The target is sporulation protein YqfC from Halobacteroidaceae.

Target sequence: MRDQDKIKAKLAKLFDLPQDVLLNLPVISIIGNLNIKVENHRGIIKYTPELVKIKASKGELLITGKELIIEKLSKEKVMVTGKITDLSFDLL

Starting minibinder sequence: SRRYRVRLPQGPNGEPTVPGLIDAIEQAIRALEGLKREIAAPGISPAARRDAIQMAFEMRSVLRGLLRALPEQIEREERERRAQ

In silico complex, binder last:
Amino acid sequence: MRDQDKIKAKLAKLFDLPQDVLLNLPVISIIGNLNIKVENHRGIIKYTPELVKIKASKGELLITGKELIIEKLSKEKVMVTGKITDLSFDLL
Amino acid sequence: SRRYRVRLPQGPNGEPTVPGLIDAIEQAIRALEGLKREIAAPGISPAARRDAIQMAFEMRSVLRGLLRALPEQIEREERERRAQ
């Protein structure tokens, strides 16, 4: 079994989760070098040019930087742009 | 109180680096492994199990995003190196 196949099998096993919980969970995408897209978010907790905090279902996404802008793409989909210096996701 | 964190610092040009992405992926994997152990723990309450499952789904989403970003960043850094 090739090393790539071992890694893929390990990830597939890691991704196997019980399906008895409701879905429609946040999807966090890093797009290019300047954009963070968040789908199915539960609200924007804080928005300043230096700090954006976005609520997921159980966690929070924290974006730190300069000249941060939130562009609302749809009701549950936002794009964060600007000079991002730090990104963290916390489960609470 | 924070139970798990995945952190991805950006480089000086506002891009994650390849080592930074690998480290963030490792953080997400460790968190997901811990959550799966909680889900499987003997005696876990139904409410705690539901919470851990929801957390695991959210961390899976974070991990998928990081895994998608890694090859894109590798290719970008390769192109930049060739342009030198």
């Amino acid at each position: 079994m090739r090393d790539q196949d071992k890694i893929k099998a390990k990830l597939a096993k890691l991704f196997d989760l019980p399906q008895d919980v409701l879905l429609n969970l946040p999807v966090i995408s890093i797009i290019g070098n300047l954009n963070i897209k968040v789908e199915n978010h539960r609200g924007i907790i804080k928005y300043t040019p230096e700090l954006v905090k976005i609520k997921a279902s159980k966690g929070e996404l924290l974006i730190t930087g300069k000249e941060l802008i939130i562009e609302k793409l749809s009701k549950e989909k936002v794009m964060v742009t600007g000079k991002i210096t730090d990104l963290s996701f916390d489960l609470l | 109180s924070r139970r798990y964190r995945v952190r991805l610092p950006q480089g000086p040009n506002g891009e994650p680096t390849v080592p930074g992405l690998i480290d963030a992926i490792e953080q997400a994997i460790r968190a997901l492994e811990g959550l799966k152990r909680e889900i499987a723990a003997p005696g876990i309450s139904p409410a705690a199990r539901r919470d851990a499952i929801q957390m695991a789904f959210e961390m899976r989403s974070v991990l998928r995003g990081l895994l998608r970003a890694l090859p894109e960043q590798i290719e970008r850094e390769e192109r930049e190196r060739r342009a030198q």

All structures and binding outcomes here are computed predictions, with no experiment behind them.

Does Y4W sacrifice predicted binding strength? Binder Tyr4, on the strand, packs against target Leu91 and pairs with its backbone. Yes, strength is sacrificed, and the starting design remains the baseline. Trp4 reaches target Ile28, Leu61, Leu87, Ser88 and Phe89, but the strand pairing slips into a new register, which the rest of the binder may accommodate poorly.

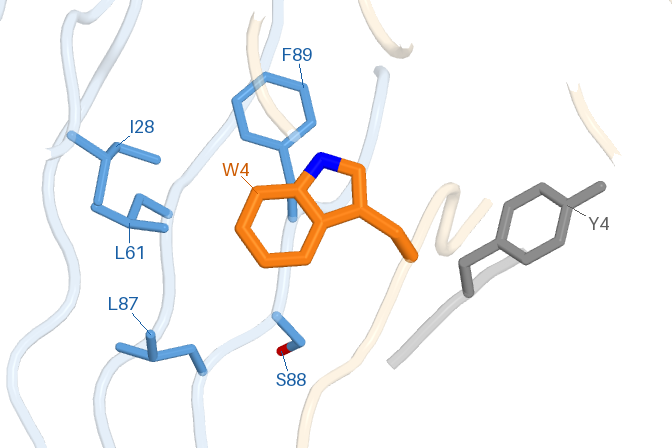
Y4W by target Ile28, Leu87 and Phe89, with the old binder overlaid on the new pose (old side chain gray, new orange, target blue). These views use one predicted model apiece and draw its polar contacts as dashes; the text counts only contacts that most of the models share.

Is predicted binding enhanced by D51I+R64N+R76K? On the binder's second helix, Asp51 forms a salt bridge with target Lys58, Arg64 has no steady partner and Arg76 grazes target Gly32. No, it is greatly diminished. No reliable pose emerges, possibly because the salt bridge is gone.

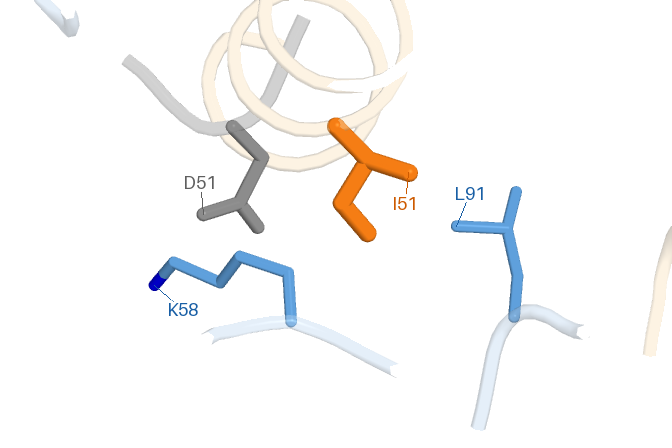
D51I by target Lys58 and Leu91.

Is R3S bad news for modelled binding? Binder Arg3 pairs with the backbone of target Leu91 and touches Leu92. Yes, binding suffers badly. The variant cannot be placed confidently, so arginine may help secure the strand in this design.

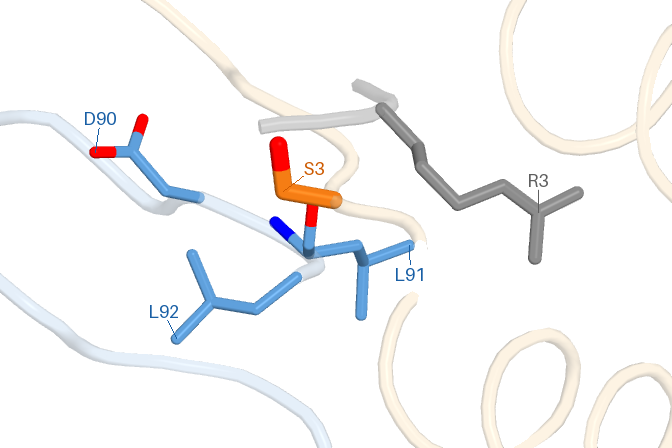
R3S, overlaid on the earlier design's pose, by target Asp90, Leu91 and Leu92.

Is Y4W+I53V+E58V expected to bind better than the baseline? Binder Tyr4 contacts target Leu91, Ile53 has no steady partner, and Glu58 hydrogen-bonds to the target backbone from Ser57 to Gly59. Yes, it is the better predicted binder and becomes the baseline. The register shifts as Trp4 again reaches the hydrophobic patch around target Phe89; Val53 meets target Val21, and Val58 meets target Pro26 and Ile28. Since Y4W alone loses, the helix substitutions probably make the shifted pose favorable.

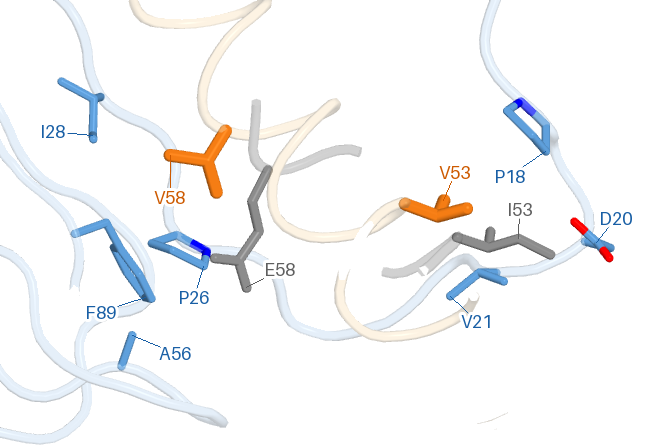
E58V and I53V by target Val21, Pro26 and Ile28.

Does W4D+D51E+G65H cost predicted strength? Binder Trp4 occupies that patch, Asp51 pairs with target Lys58, and Gly65 brushes target Ile30. Yes, a great deal. There is no dependable pose; a charge in the hydrophobic patch is a plausible cause, though not isolated.

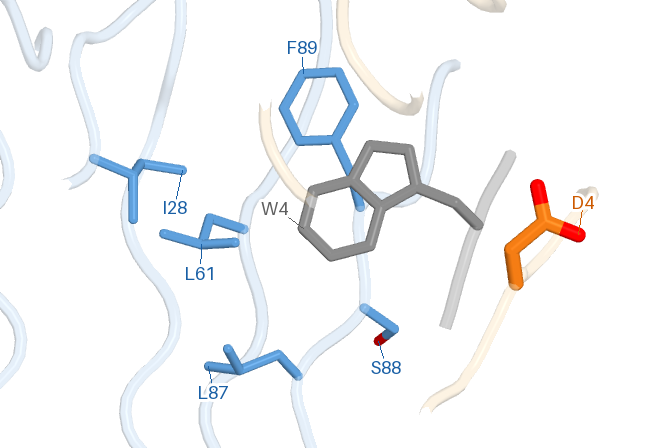
W4D by target Ile28, Leu87 and Phe89.

Does R3Q+R7K+L8R enhance computed binding? Binder Arg3 pairs with target Phe89's backbone, Arg7 skims target Thr85 and Asp86, and loop residue Leu8 rests against target Leu34 and Thr85. No, it falls sharply. Without a reliable pose, the contacts cannot show which substitution is responsible.

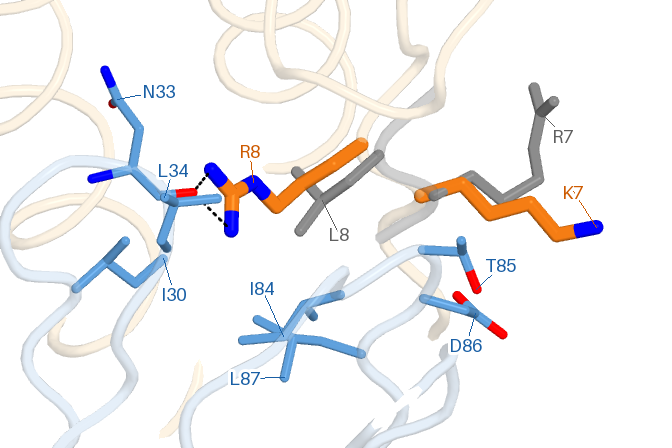
L8R and R7K by target Leu34, Thr85 and Asp86.

Is R2K+V53P+L63Q bad news for predicted binding? Binder Arg2 forms a salt bridge with target Asp90, while Val53 and Leu63 touch target Val21 and Phe15, respectively. Yes, binding suffers. In a shifted pose, Lys2 pairs with target Leu91's backbone, Pro53 meets target Phe15 and Leu17, and Gln63 loses steady contact. Proline may distort the helix, and glutamine is probably a poorer partner for an aromatic ring.

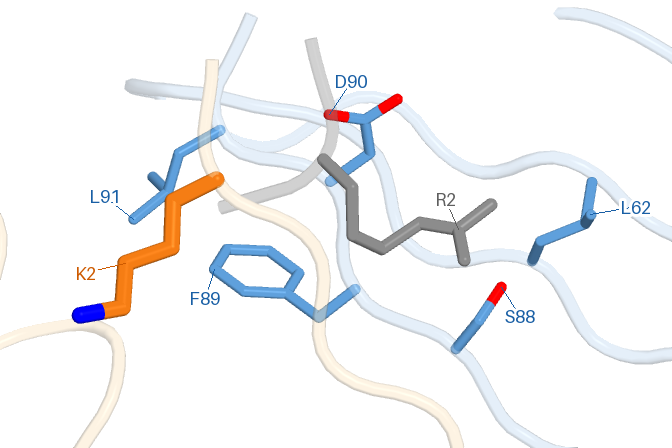
R2K by target Ser88, Asp90 and Leu91.

Is L8R+R50H a better predicted binder than the baseline? Binder Leu8 contacts target Leu34 and Thr85; Arg50 touches target Val21 and lies near the similarly charged Lys58. No, it is poorer. Arg8 keeps the backbone bond to target Thr85 and adds a hydrogen bond to Asn33, while His50 bonds to target Lys58. These polar gains may not repay the loss of leucine's packing.

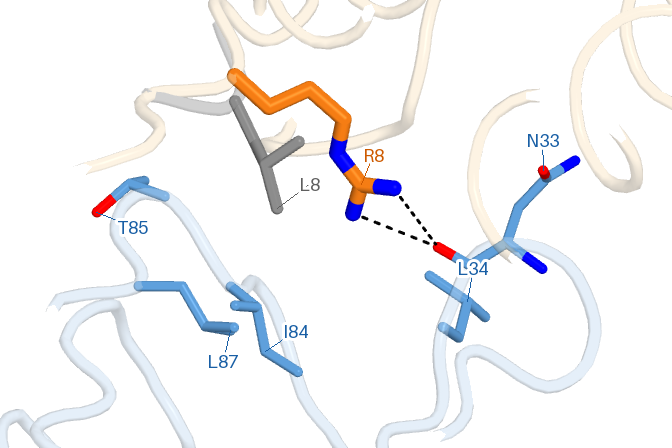
L8R by target Asn33, Leu34 and Thr85.

Does W4R+F57Y sacrifice modelled strength? Binder Trp4 covers the target's Phe89 patch, and Phe57 lies against target Leu17, Pro18 and Leu25. Yes, heavily. Tyr57 retains that packing and adds hydrogen bonds, whereas Arg4 keeps only the backbone pairing, making the missing tryptophan ring the likelier cause.

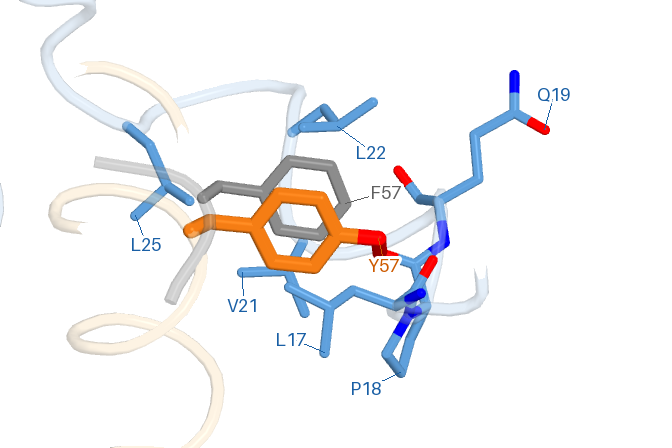
F57Y by target Leu17, Pro18 and Leu25.

Is predicted binding enhanced by R3S on the present baseline? Binder Arg3 now pairs with target Phe89's backbone and touches Leu91. Yes, it is enhanced, and the substitution is carried forward. Ser3 meets target Asp90, binder Arg2 takes over the pairing with target Leu91, and binder Met55 and Val58 gain hydrophobic contacts. The changed register may explain why a previously damaging substitution now helps.

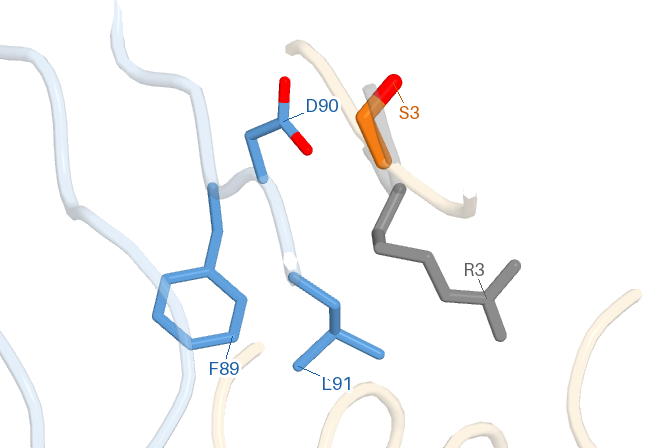
R3S by target Phe89, Asp90 and Leu91.

Is K36L+S61L+E72S bad news for computed binding? Binder Lys36, on the first helix, hydrogen-bonds to the backbone of target Lys13, Leu14 and Asp16; Ser61 bonds to target Ile28's backbone, and Glu72 grazes target Gly32. Yes, binding suffers greatly. Leu36 still touches target Leu14 and Leu17, Leu61 meets target Val27, and Ser72 has no steady partner. Leucine side chains cannot supply the lost hydrogen bonds, which may explain the drop.

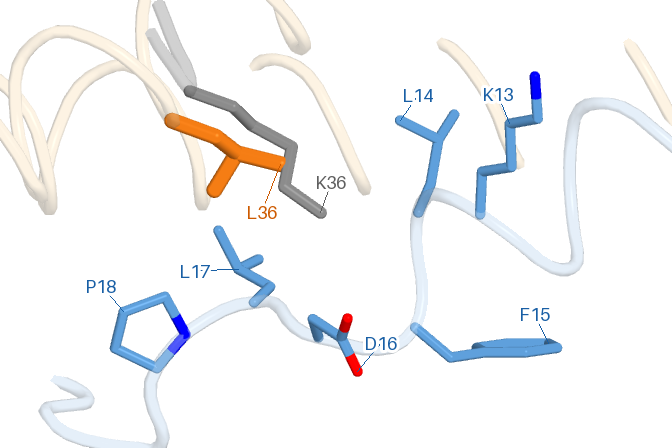
K36L by target Lys13, Leu14 and Asp16.

Is V53I expected to outperform the baseline? Binder Val53 sits against target Pro18 and Val21. No, they are on par, and valine stays. Ile53 has the same partners, which suggests that the earlier gain owes more to combining Val58 with Trp4 than to position 53.

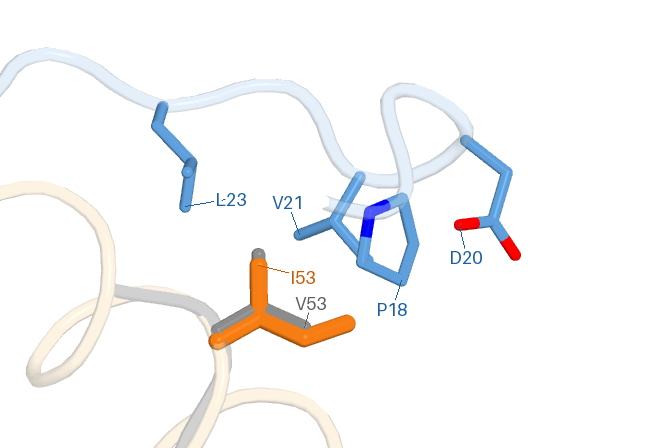
V53I by target Pro18 and Val21.

Does W4I+G65V give up predicted strength? Binder Trp4 packs against target Leu87, Ser88 and Phe89, and Gly65 just reaches target Ile30. Yes, by a wide margin. Ile4 keeps only its backbone bond; Val65 meets target Ser29 and Ile30 while nearby helix contacts with target Pro26 and Ile28 disappear. Isoleucine may be too small, valine may push the helix away, or both.

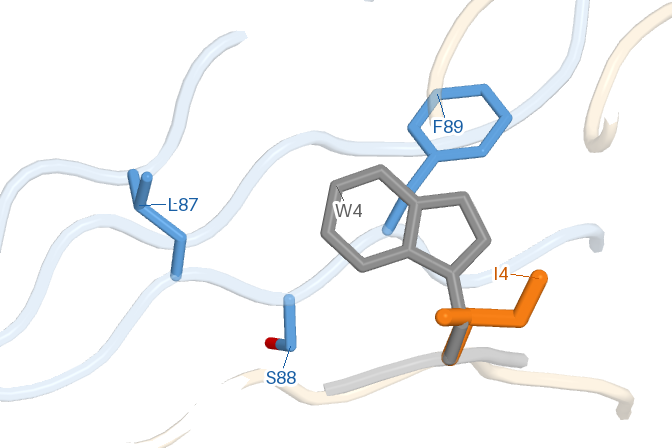
W4I by target Leu87, Ser88 and Phe89.

Is modelled binding enhanced by L21D+M55Q? Binder Leu21 touches target Leu34, and Met55 lies against target Phe89 and Leu91. No, it is much diminished. The pose moves, Asp21 has no steady partner, and Gln55 retains only target Phe89. Polar side chains probably serve these hydrophobic surfaces less well.

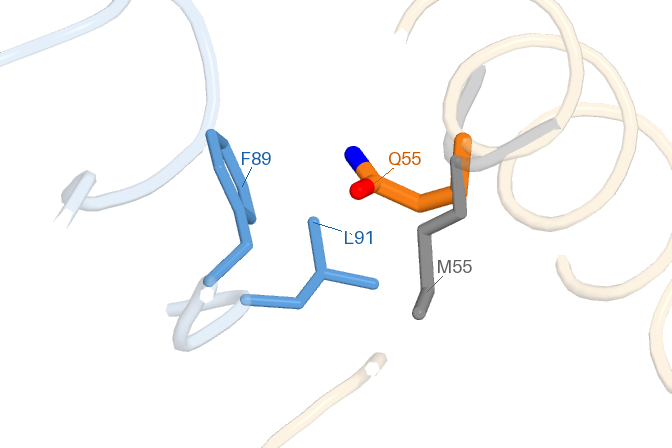
M55Q by target Phe89 and Leu91, with the old binder overlaid on the new pose.

Is Q10F bad news for predicted binding? Binder loop residue Gln10 hydrogen-bonds to target Ile84's backbone and touches Thr85. Yes, binding suffers severely. Phe10 packs against target Ile84 but cannot make that bond, so this step suggests that the position needs a polar side chain.

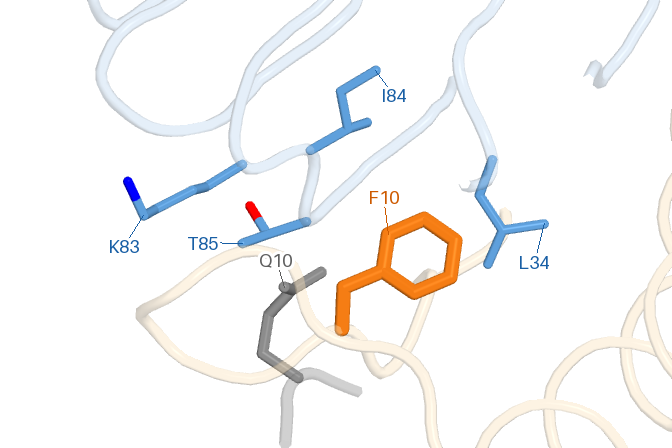
Q10F by target Ile84 and Thr85.

Is E15Q+L21D+L66F a better modelled binder than the baseline? Binder Glu15 hydrogen-bonds to target Asn33, Leu21 touches target Leu34, and Leu66 touches target Ile30. No, they are about level, and the baseline stands. Gln15 lets go of target Asn33, Asp21 bonds to it instead, and Phe66 keeps leucine's partner. Tolerance of Asp21 here points toward M55Q in the earlier loss, though the accompanying substitutions could be compensating.

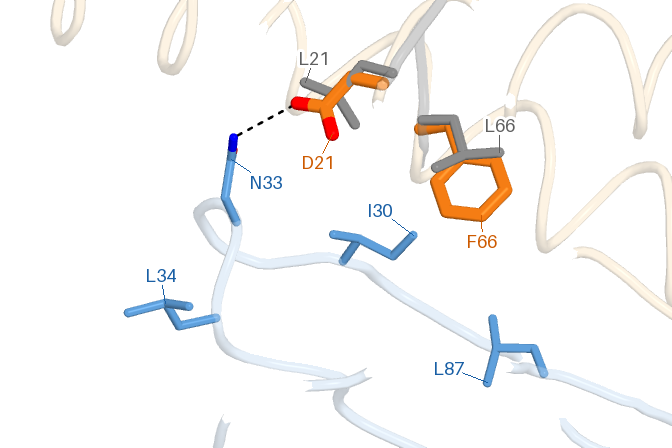
L66F and L21D by target Ile30, Asn33 and Leu34.

Does A31I+S61L sacrifice predicted strength? Binder Ala31, on the first helix, has no steady target contact, and Ser61 bonds to target Ile28's backbone. No, strength improves, and both substitutions join the baseline. Leu61 packs against target Val27, a plausible hydrophobic gain, although Ile31, still without a target partner, could help indirectly. The earlier loss involving S61L now looks more attributable to K36L or E72S.

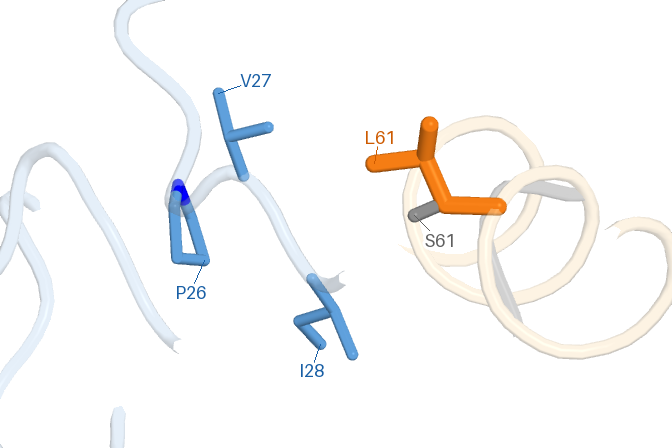
S61L by target Pro26, Val27 and Ile28.

Is computed binding enhanced by L63P? Binder Leu63 rests against target Phe15. No, it is diminished. Pro63 makes no steady contact, the pose shifts, and binder Leu32 leaves target Leu14 and Phe15. As with glutamine here, lost packing probably matters, and proline may also bend the helix.

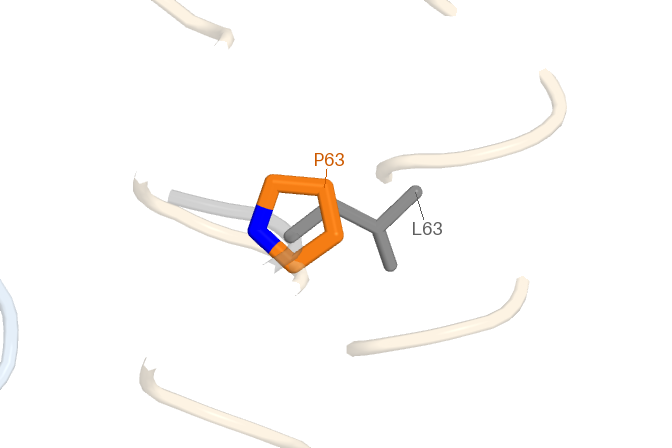
L63P, with the old binder overlaid on the new pose and no target residue near enough to draw.

Is Q54D+V58Y bad news for predicted binding? Binder Gln54 touches target Leu23, Leu25 and Leu91 and bonds to target Lys58's backbone; Val58 contacts target Pro26 and Phe89. Yes, binding suffers greatly. Asp54 only grazes target Lys58, while Tyr58 meets target Ala56 and Phe89 in a shifted pose. Aspartate may be too short and tyrosine too bulky, but this step cannot separate them.

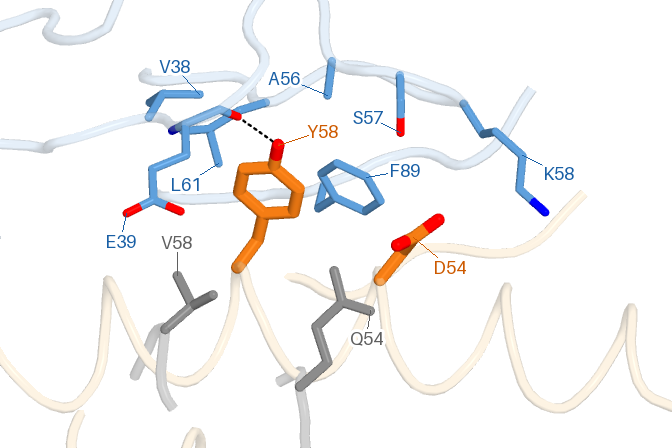
V58Y and Q54D by target Ala56, Lys58 and Phe89.

The best design overall carries R3S+Y4W+A31I+I53V+E58V+S61L. It has a confidently modelled interface and is predicted to bind far better than the start.

Final sequence: SRSWRVRLPQGPNGEPTVPGLIDAIEQAIRILEGLKREIAAPGISPAARRDAVQMAFVMRLVLRGLLRALPEQIEREERERRAQ

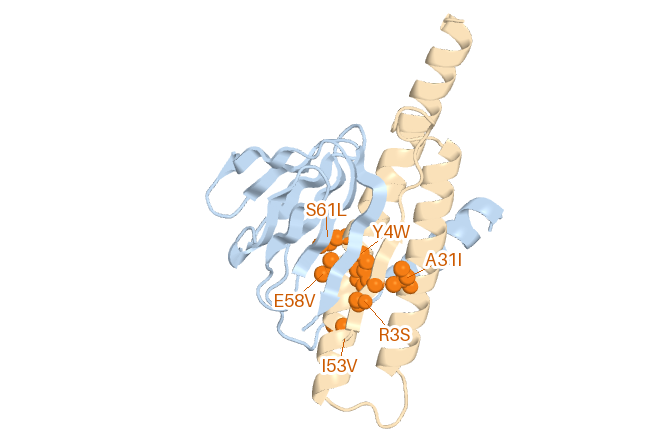
The final complex, with the target pale blue, the binder pale orange and side chains that differ from the start as orange spheres.

The predictions favor a binder whose strand and following loop pair with the target backbone from Thr85 to Leu91. Binder position 4 does best with tryptophan against target Leu87 and Phe89, apparently provided that a compact hydrophobic residue such as Val58 accompanies it. Ser3 helps only in that setting. In the binder's loop, the predictions favor hydrophobic Leu8 and hydrogen-bonding Gln10.

On the binder's helices, they favor nonpolar packing: Met55 against target Phe89 and Leu91, Phe57 against target Leu17 and Leu25, Leu61 against target Val27, and Leu63 against target Phe15. Valine and isoleucine serve about equally at binder position 53. The polar contacts of binder Lys36, Asp51 and Gln54 look worth keeping, though the evidence comes from combined substitutions. The predictions argue against charged or smaller replacements for Trp4, proline in the second helix, trading Gln10's hydrogen bond for a ring and, less certainly, added bulk at binder positions 58 and 65.